# Substitutions in an antibody Fv against a PAS domain protein

The target is a PAS domain S-box-containing protein from Catenuloplanes indicus, or possibly one domain of it: MAAAVMLPAGLSGADAETWLHEAPFGLLAQDDAADPRFVYANRTAQWLFGYDREEFTGLPSRLSAAAADRTARAEFLESVRRNGFVRGYRGLRVTREGRPFWTEDVTVWNLEAGQAALIPRWTDA

The starting binder is an antibody Fv: VH: QVQLQQPGTELVKPGASVKLSCKASGYTFTSDVMHWVKQRPGQGLEWIGHIGLVTGKTNYNEKFKRMATLTVDKSSSTAYMQLSSLTSEDSAVYYCARAEEINDGSFAYWGQGTSVTVSS VL: EIQMTQTTSSLSASLGDRVTISCRASQDIKRSLNWYQQKPDGTVKLLIYYAFLLHSGVPSRFSGSGSGTDYSLTISNLEQEDIATYFCQQLYDEPQTFGGGTKLEIK

Here is the predicted structure of the unmutated complex.
Amino acid sequence: MAAAVMLPAGLSGADAETWLHEAPFGLLAQDDAADPRFVYANRTAQWLFGYDREEFTGLPSRLSAAAADRTARAEFLESVRRNGFVRGYRGLRVTREGRPFWTEDVTVWNLEAGQAALIPRWTDA
Amino acid sequence: QVQLQQPGTELVKPGASVKLSCKASGYTFTSDVMHWVKQRPGQGLEWIGHIGLVTGKTNYNEKFKRMATLTVDKSSSTAYMQLSSLTSEDSAVYYCARAEEINDGSFAYWGQGTSVTVSS
Amino acid sequence: EIQMTQTTSSLSASLGDRVTISCRASQDIKRSLNWYQQKPDGTVKLLIYYAFLLHSGVPSRFSGSGSGTDYSLTISNLEQEDIATYFCQQLYDEPQTFGGGTKLEIK
Repeated sequence: MAAAVMLPAGLSGADAETWLHEAPFGLLAQDDAADPRFVYANRTAQWLFGYDREEFTGLPSRLSAAAADRTARAEFLESVRRNGFVRGYRGLRVTREGRPFWTEDVTVWNLEAGQAALIPRWTDA
Repeated sequence: QVQLQQPGTELVKPGASVKLSCKASGYTFTSDVMHWVKQRPGQGLEWIGHIGLVTGKTNYNEKFKRMATLTVDKSSSTAYMQLSSLTSEDSAVYYCARAEEINDGSFAYWGQGTSVTVSS
Repeated sequence: EIQMTQTTSSLSASLGDRVTISCRASQDIKRSLNWYQQKPDGTVKLLIYYAFLLHSGVPSRFSGSGSGTDYSLTISNLEQEDIATYFCQQLYDEPQTFGGGTKLEIK
């Protein structure tokens, strides 16, 4: 649902993957472990958070947020699980160097094993 | 707009239990966590623990684990804290609070507090 | 657990003054620190989060600073409604802990 809104008409397969990787919005994915770790970040997400692909892969996703505990994360993931997705999420995130910024209007949705997030907008904190 | 409603006062006898309520209104998010905080007269604030409004999962400050029990009624968006085996040292104002965003770490919204008095 | 210390428990100042309230953590808390205002009637409001970010609707005369273990809240151009007790809180590690508070009075 959310991903279909973002693709230009007529793209599929490898062309769609390239378009999403180079898109002007951030795109992230994490696994469903007890302490979830990033498994994918497109170029915009890498720039936003200040991590390259190798640094992002395996990074605990909690380290990209200002503060969270395990129960608060479980509560959020349950909302995504029940509804299939959450839209309009706003979160205070932290870059590799510790600089805070807001992600705005974020959509988070279920994958087969984990969740994905689309970050269309961000603002300085 | 998020609002948290708590009753104003509770009077209880030593050794008794009390169940405090915190009713949330003014929002539709289902991923909320409710925190509880204690304040003795003229003293600072102590974090008691929190509970997920959807999952019912709890996390407690070890100091309060044996006397406080957090629960929720999902249908009414009401969180509860039961305090057991009360003594005069448990006389305090008890607040509920929640963050504005689940990952921002703030206690942006606070209830007005319930004043619990434990006396014979 | 992380201890938060506000060594000044009470502070008097005049209207229009600039006041600084200090808060010290027992270890590096990576700016995971909030400031709260508690009015005499018990009402609690968030002022500052992440050490220096102003919460929505809070007057710009409030500001926060610090890193590592040492943090401060500054109130410039003090006003009558600033009569309150101010608490810092760390959210870096559980249990979350608060400073003992600094009561601000206006002469």

The site combines a helical stretch, running from A67 to R82, with strands bearing Y89, L92, P100 and W102. Initially, the heavy chain (HC) meets T71, A72, E75, E78 and Y89, while the light chain (LC) covers A66, L92, G98, P100 and W102.

Binder residues are marked HC or LC and numbered sequentially along each chain, and unmarked residues belong to the target. Each design is compared with the parent, the best design up to that point. All structures and changes in binding are predictions, not measurements.

## HC E100→T + HC I102→S + LC S32→Q

What follows from shrinking two CDR-H3 residues and lengthening one in CDR-L1?

The modelled interaction gets stronger, and this design becomes the parent. HC I102 only grazed A72, whereas the serine rests against W102. LC 32 trades a hydrogen bond to the A66 backbone for packing on A67. HC 100 makes no lasting contact in either form. The smaller residues may let CDR-H3 settle differently, but no single substitution can be credited.

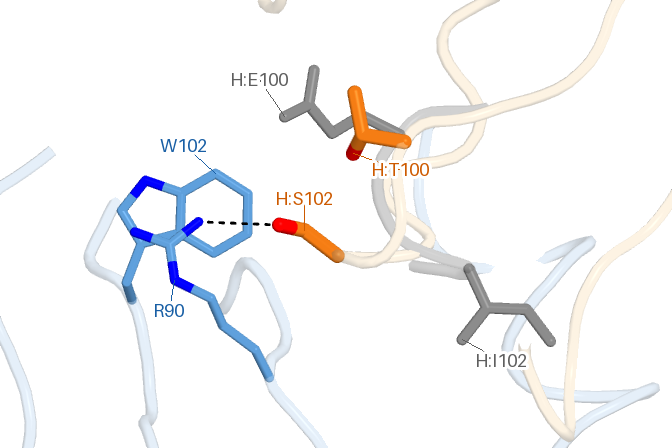
HC I102→S and HC E100→T near R90 and W102, with the old binder laid onto the new pose, old side chains gray, new ones orange and target residues blue. Dashes in these pictures mark polar contacts in a single prediction; the text follows the consensus of the predictions, so the two can differ.

## LC Y92→Q

How does glutamine compare with tyrosine in CDR-L3?

It is predicted to improve binding and is carried forward. The tyrosine had no stable contact, and the glutamine merely brushes A67. More happens elsewhere: HC V33 shifts its packing from E75 to T71, HC L53 gains a backbone hydrogen bond to E75, and HC V54 packs against E78. Removing the ring may let the Fv sit better along the helix.

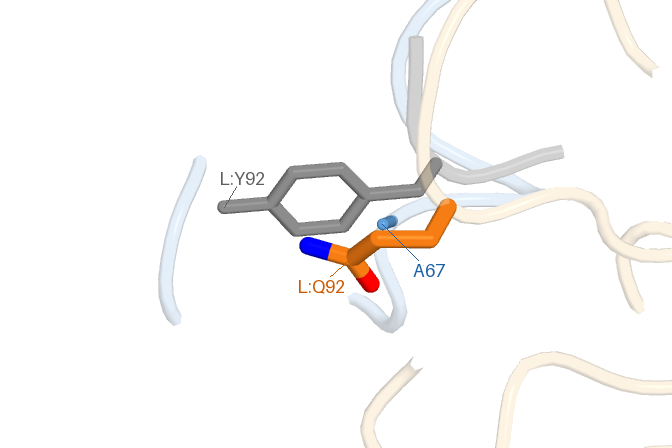
LC Y92→Q beside A67.

## HC S102→D + HC N103→Y + LC Y49→R

What do two new charges and a new ring in CDR-H3 and the LC framework do?

They are predicted to impair binding severely, and the parent stays. No reliable pose emerges, so only the old contacts offer clues. HC N103 lay against Y89 and hydrogen-bonded to the backbones of R90 and L92. HC S102 touched W102, and LC Y49 covered L92 and W102. Charges may suit this hydrophobic patch poorly, or the new tyrosine may crowd the strand.

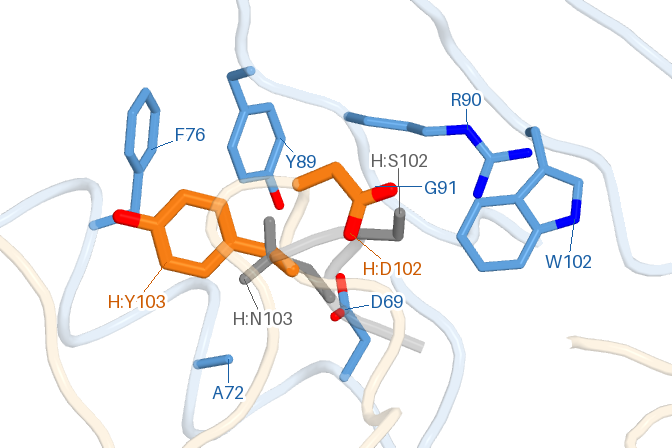
HC N103→Y and HC S102→D with D69, A72, F76, Y89, R90, G91 and W102.

## HC V54→I + HC S102→N + LC Y50→K

How does the complex respond to changes across CDR-H2, CDR-H3 and CDR-L2?

The modelled interaction gets much weaker, with no trustworthy pose, and the design is dropped. In the parent, HC V54 fits against E78, S79 and R82, and HC S102 against W102. LC Y50 packs on P100 and hydrogen-bonds to the G98 backbone. Lysine lacks the flat face that suits proline, but either of the enlarged HC residues could also be responsible.

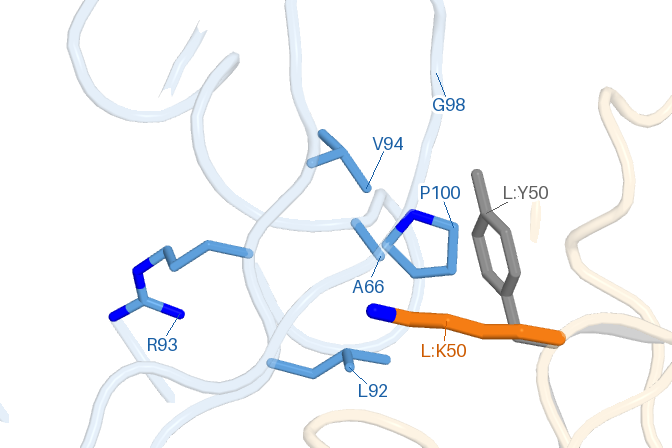
LC Y50→K, laid onto the parent's pose, with A66, L92, R93, V94, G98 and P100.

## HC G105→R

What happens when this CDR-H3 glycine becomes arginine?

Predicted binding falls sharply, so glycine stays. It lies just within reach of A68 and D69. Although arginine could in principle pair with D69, the design has no dependable pose. The position probably lacks room, or needs glycine's backbone flexibility.

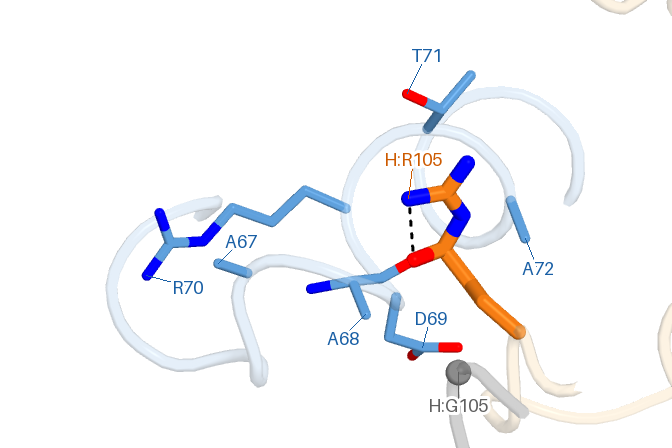
HC G105→R with A67, A68, D69, R70, T71 and A72.

## HC E101→S

What is the effect of replacing a CDR-H3 glutamate with serine?

The modelled interaction strengthens, giving a new parent. The glutamate hardly reached R90, while the serine hydrogen-bonds to D69 and Y89 and packs against the Y89 ring. A small, neutral hydroxyl plausibly fits where a carboxylate would be repelled by D69.

The loop also rearranges. HC D104 now packs on L92, though close to the like charge of D69. HC S102 leaves W102, and HC N103 loses its contacts with Y89 and the R90 backbone.

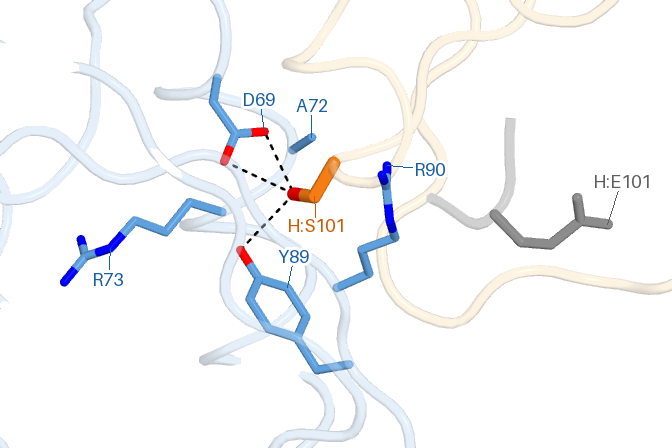
HC E101→S with D69, A72, R73, Y89 and R90, the old binder laid onto the new pose.

## LC L91→A

What comes of trimming this CDR-L3 leucine?

The substitution is predicted to impair binding greatly and is discarded. Alanine still packs on A68, and LC Q32 gains contact with A66, but HC S101 loses its hydrogen bonds to D69 and Y89. The leucine may help hold CDR-H3 in position.

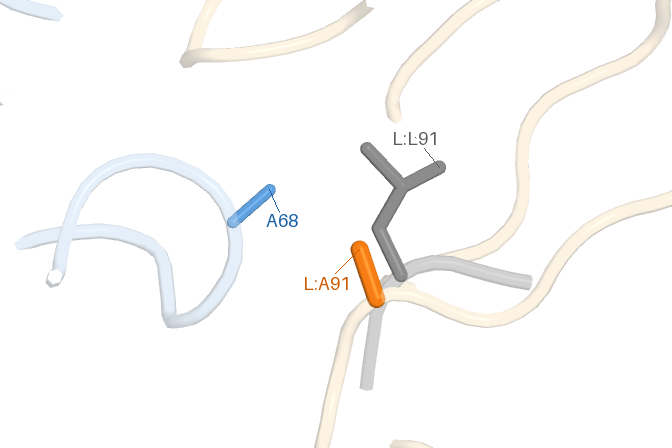
LC L91→A beside A68.

## LC L91→I

How does leucine's isomer fare at the same position?

Here too the modelled interaction gets far weaker, and leucine remains. Isoleucine gives up packing on A68 and only skims A67. HC S101 again loses both hydrogen bonds, and HC V54 loses its backbone bond to R82. New contacts with T71, W102 and A66 do not compensate. Together, the two designs suggest that leucine's shape matters beyond its hydrophobicity.

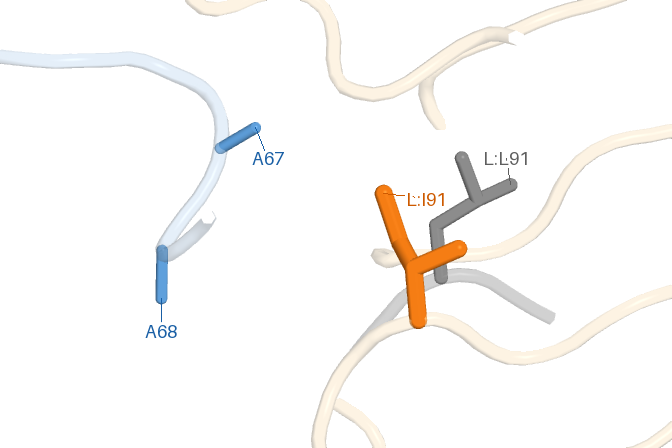
LC L91→I with A67 and A68.

## LC Q32→V

What if the CDR-L1 glutamine becomes a small hydrophobic residue?

Predicted binding is essentially unchanged, and the parent is retained. By now the glutamine packs on A67 and hydrogen-bonds to the backbones of A67 and A68. Valine packs on both alanines instead, while LC R31 gains a hydrogen bond to the G98 backbone. These gains appear to balance the lost bonds.

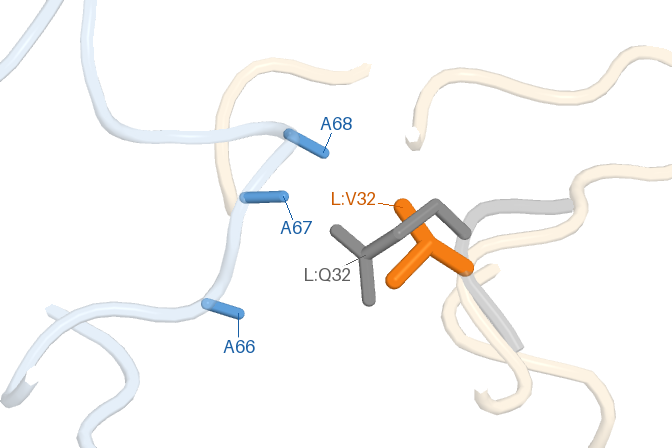
LC Q32→V with A66, A67 and A68.

## HC S31→K + HC D104→E + HC G105→Q

What do three longer side chains in CDR-H1 and CDR-H3 bring?

The modelled interaction gets weaker, so none is kept. HC 31 packs on F76 either way. HC E104 exchanges L92 and the unfavorable neighbor D69 for packing on W102 and a salt bridge with R90. HC Q105 just touches W102, away from the glycine's place by A68 and D69. Meanwhile, HC S101 loses its hold on D69 and Y89, which may outweigh the salt bridge. The individual effects cannot be separated.

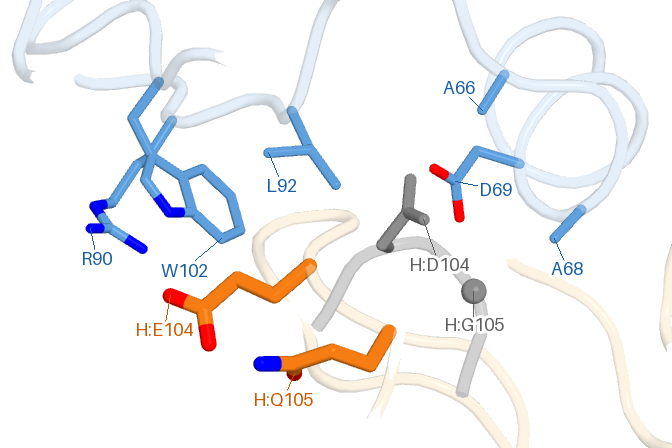
HC D104→E and HC G105→Q with A66, A68, D69, R90, L92 and W102.

## LC Q32→F

How does an aromatic ring perform at this CDR-L1 position?

It is predicted to impair binding markedly, and glutamine stays. Phenylalanine packs on A66 and A67 but cannot make the glutamine's hydrogen bonds. LC Y50 loses A66, LC L53 loses L92, and HC V54 loses its bond to R82. Since valine is tolerated without side-chain hydrogen bonds, bulk is the likelier problem.

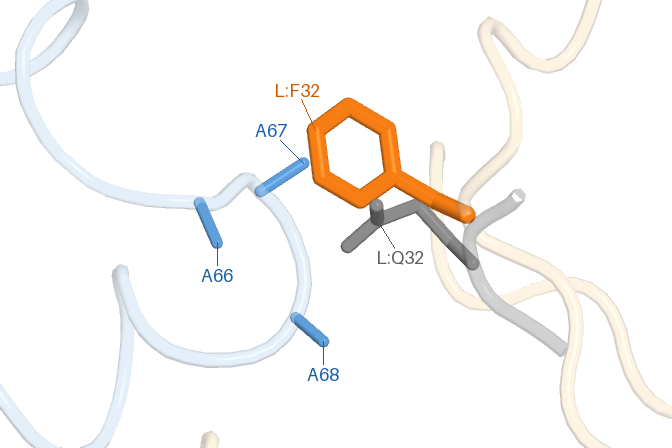
LC Q32→F with A66, A67 and A68.

## HC L53→T

What changes when a CDR-H2 leucine becomes threonine?

The modelled interaction gets stronger, and the design takes over as parent. At this stage the leucine only glances off E75, whereas threonine makes a backbone hydrogen bond to it. The smaller, more polar residue may help the loop close around the carboxylate.

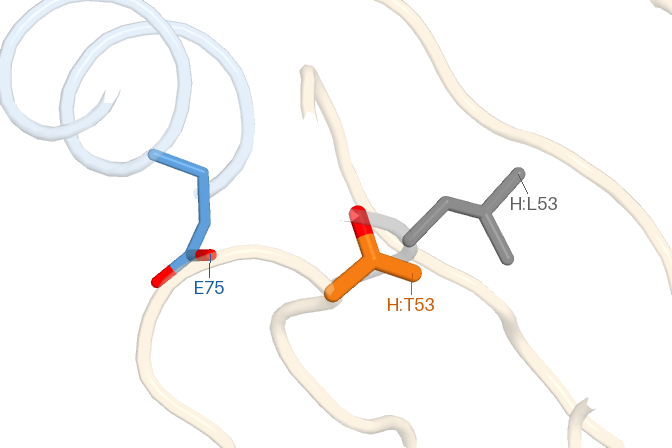
HC L53→T beside E75.

## HC D104→K

What does reversing this CDR-H3 charge do?

It is predicted to impair binding heavily, so aspartate remains. Lysine removes the like-charge pairing with D69 and packs on W102 as well as L92, but forms no salt bridge. LC Y49 moves from W102 to L92, LC Y50 loses A66 as LC Q32 gains it, and HC V54 loses packing on E75. The longer side chain may displace its neighbors, though the contacts do not fully explain so large a loss.

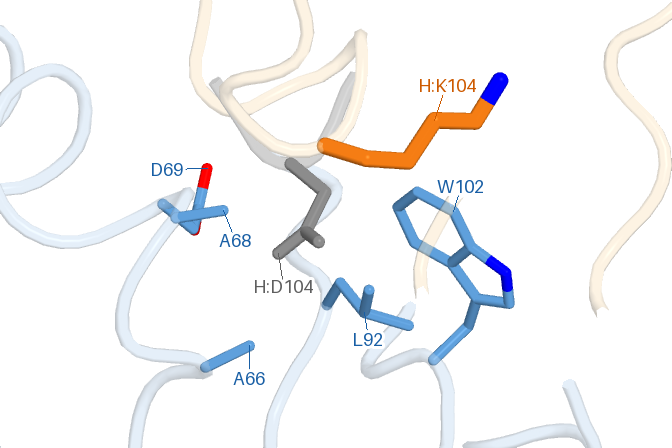
HC D104→K with A66, A68, D69, L92 and W102.

## HC T55→S

What difference does one methyl group make in CDR-H2?

Binding is predicted to stay about the same, and the parent stands. Serine keeps the backbone and side-chain hydrogen bonds to E75 but loses packing on E75 and E78, while HC S31 gains contact with F76. The hydrogen bonds seem to matter more than the methyl.

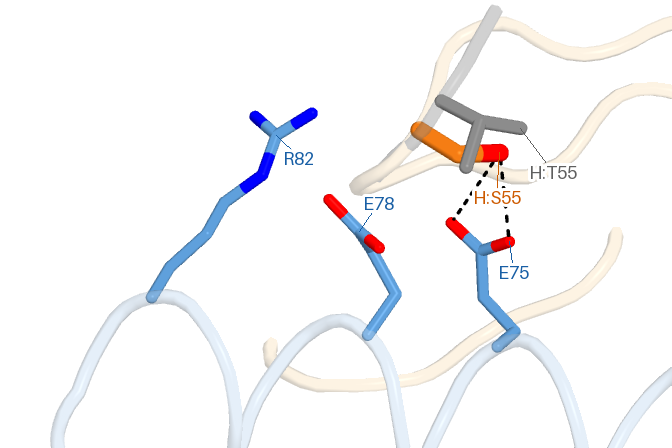
HC T55→S with E75, E78 and R82.

## The resulting design

The best design carries HC L53→T + HC E100→T + HC E101→S + HC I102→S + LC S32→Q + LC Y92→Q. Its modelled interaction is much stronger than the starting binder's, and its interface is predicted with confidence.

Its sequence is: VH: QVQLQQPGTELVKPGASVKLSCKASGYTFTSDVMHWVKQRPGQGLEWIGHIGTVTGKTNYNEKFKRMATLTVDKSSSTAYMQLSSLTSEDSAVYYCARATSSNDGSFAYWGQGTSVTVSS VL: EIQMTQTTSSLSASLGDRVTISCRASQDIKRQLNWYQQKPDGTVKLLIYYAFLLHSGVPSRFSGSGSGTDYSLTISNLEQEDIATYFCQQLQDEPQTFGGGTKLEIK

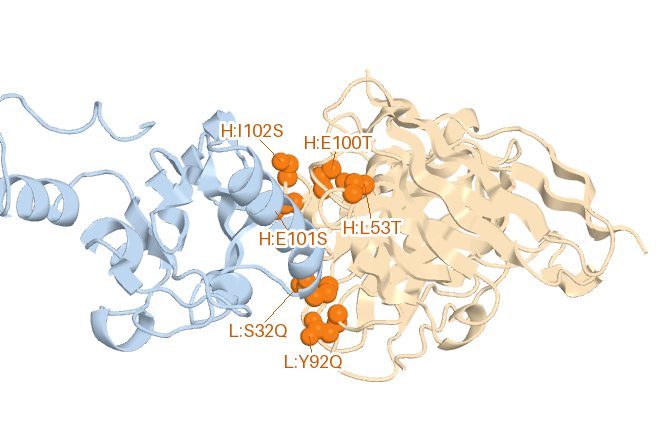
The whole final complex, with the target pale blue, the binder pale orange and side chains that differ from the start as orange spheres.

## What this target wants from a binder

Along the helix, the predictions favor compact residues at HC 53–55 whose backbones hydrogen-bond to E75. Threonine suits HC 53, HC V54 packs against E78, S79 and R82, and either threonine or serine supplies a hydroxyl at HC 55.

In CDR-H3, they favor serine at HC 101 to link D69 and Y89, a link that several weaker designs lose. Small residues at HC 102, HC 104 and HC 105 accompany the best results.

On the light chain, they favor leucine at LC 91 against A68, glutamine or valine at LC 32, and glutamine over tyrosine at LC 92. LC Y49, LC Y50 and LC L53 cover the hydrophobic patch of L92, P100 and W102, although none is tested alone.

The predictions argue against a ring at LC 32, alanine or isoleucine at LC 91, and long basic side chains at HC 104 or HC 105, even with acidic D69 nearby.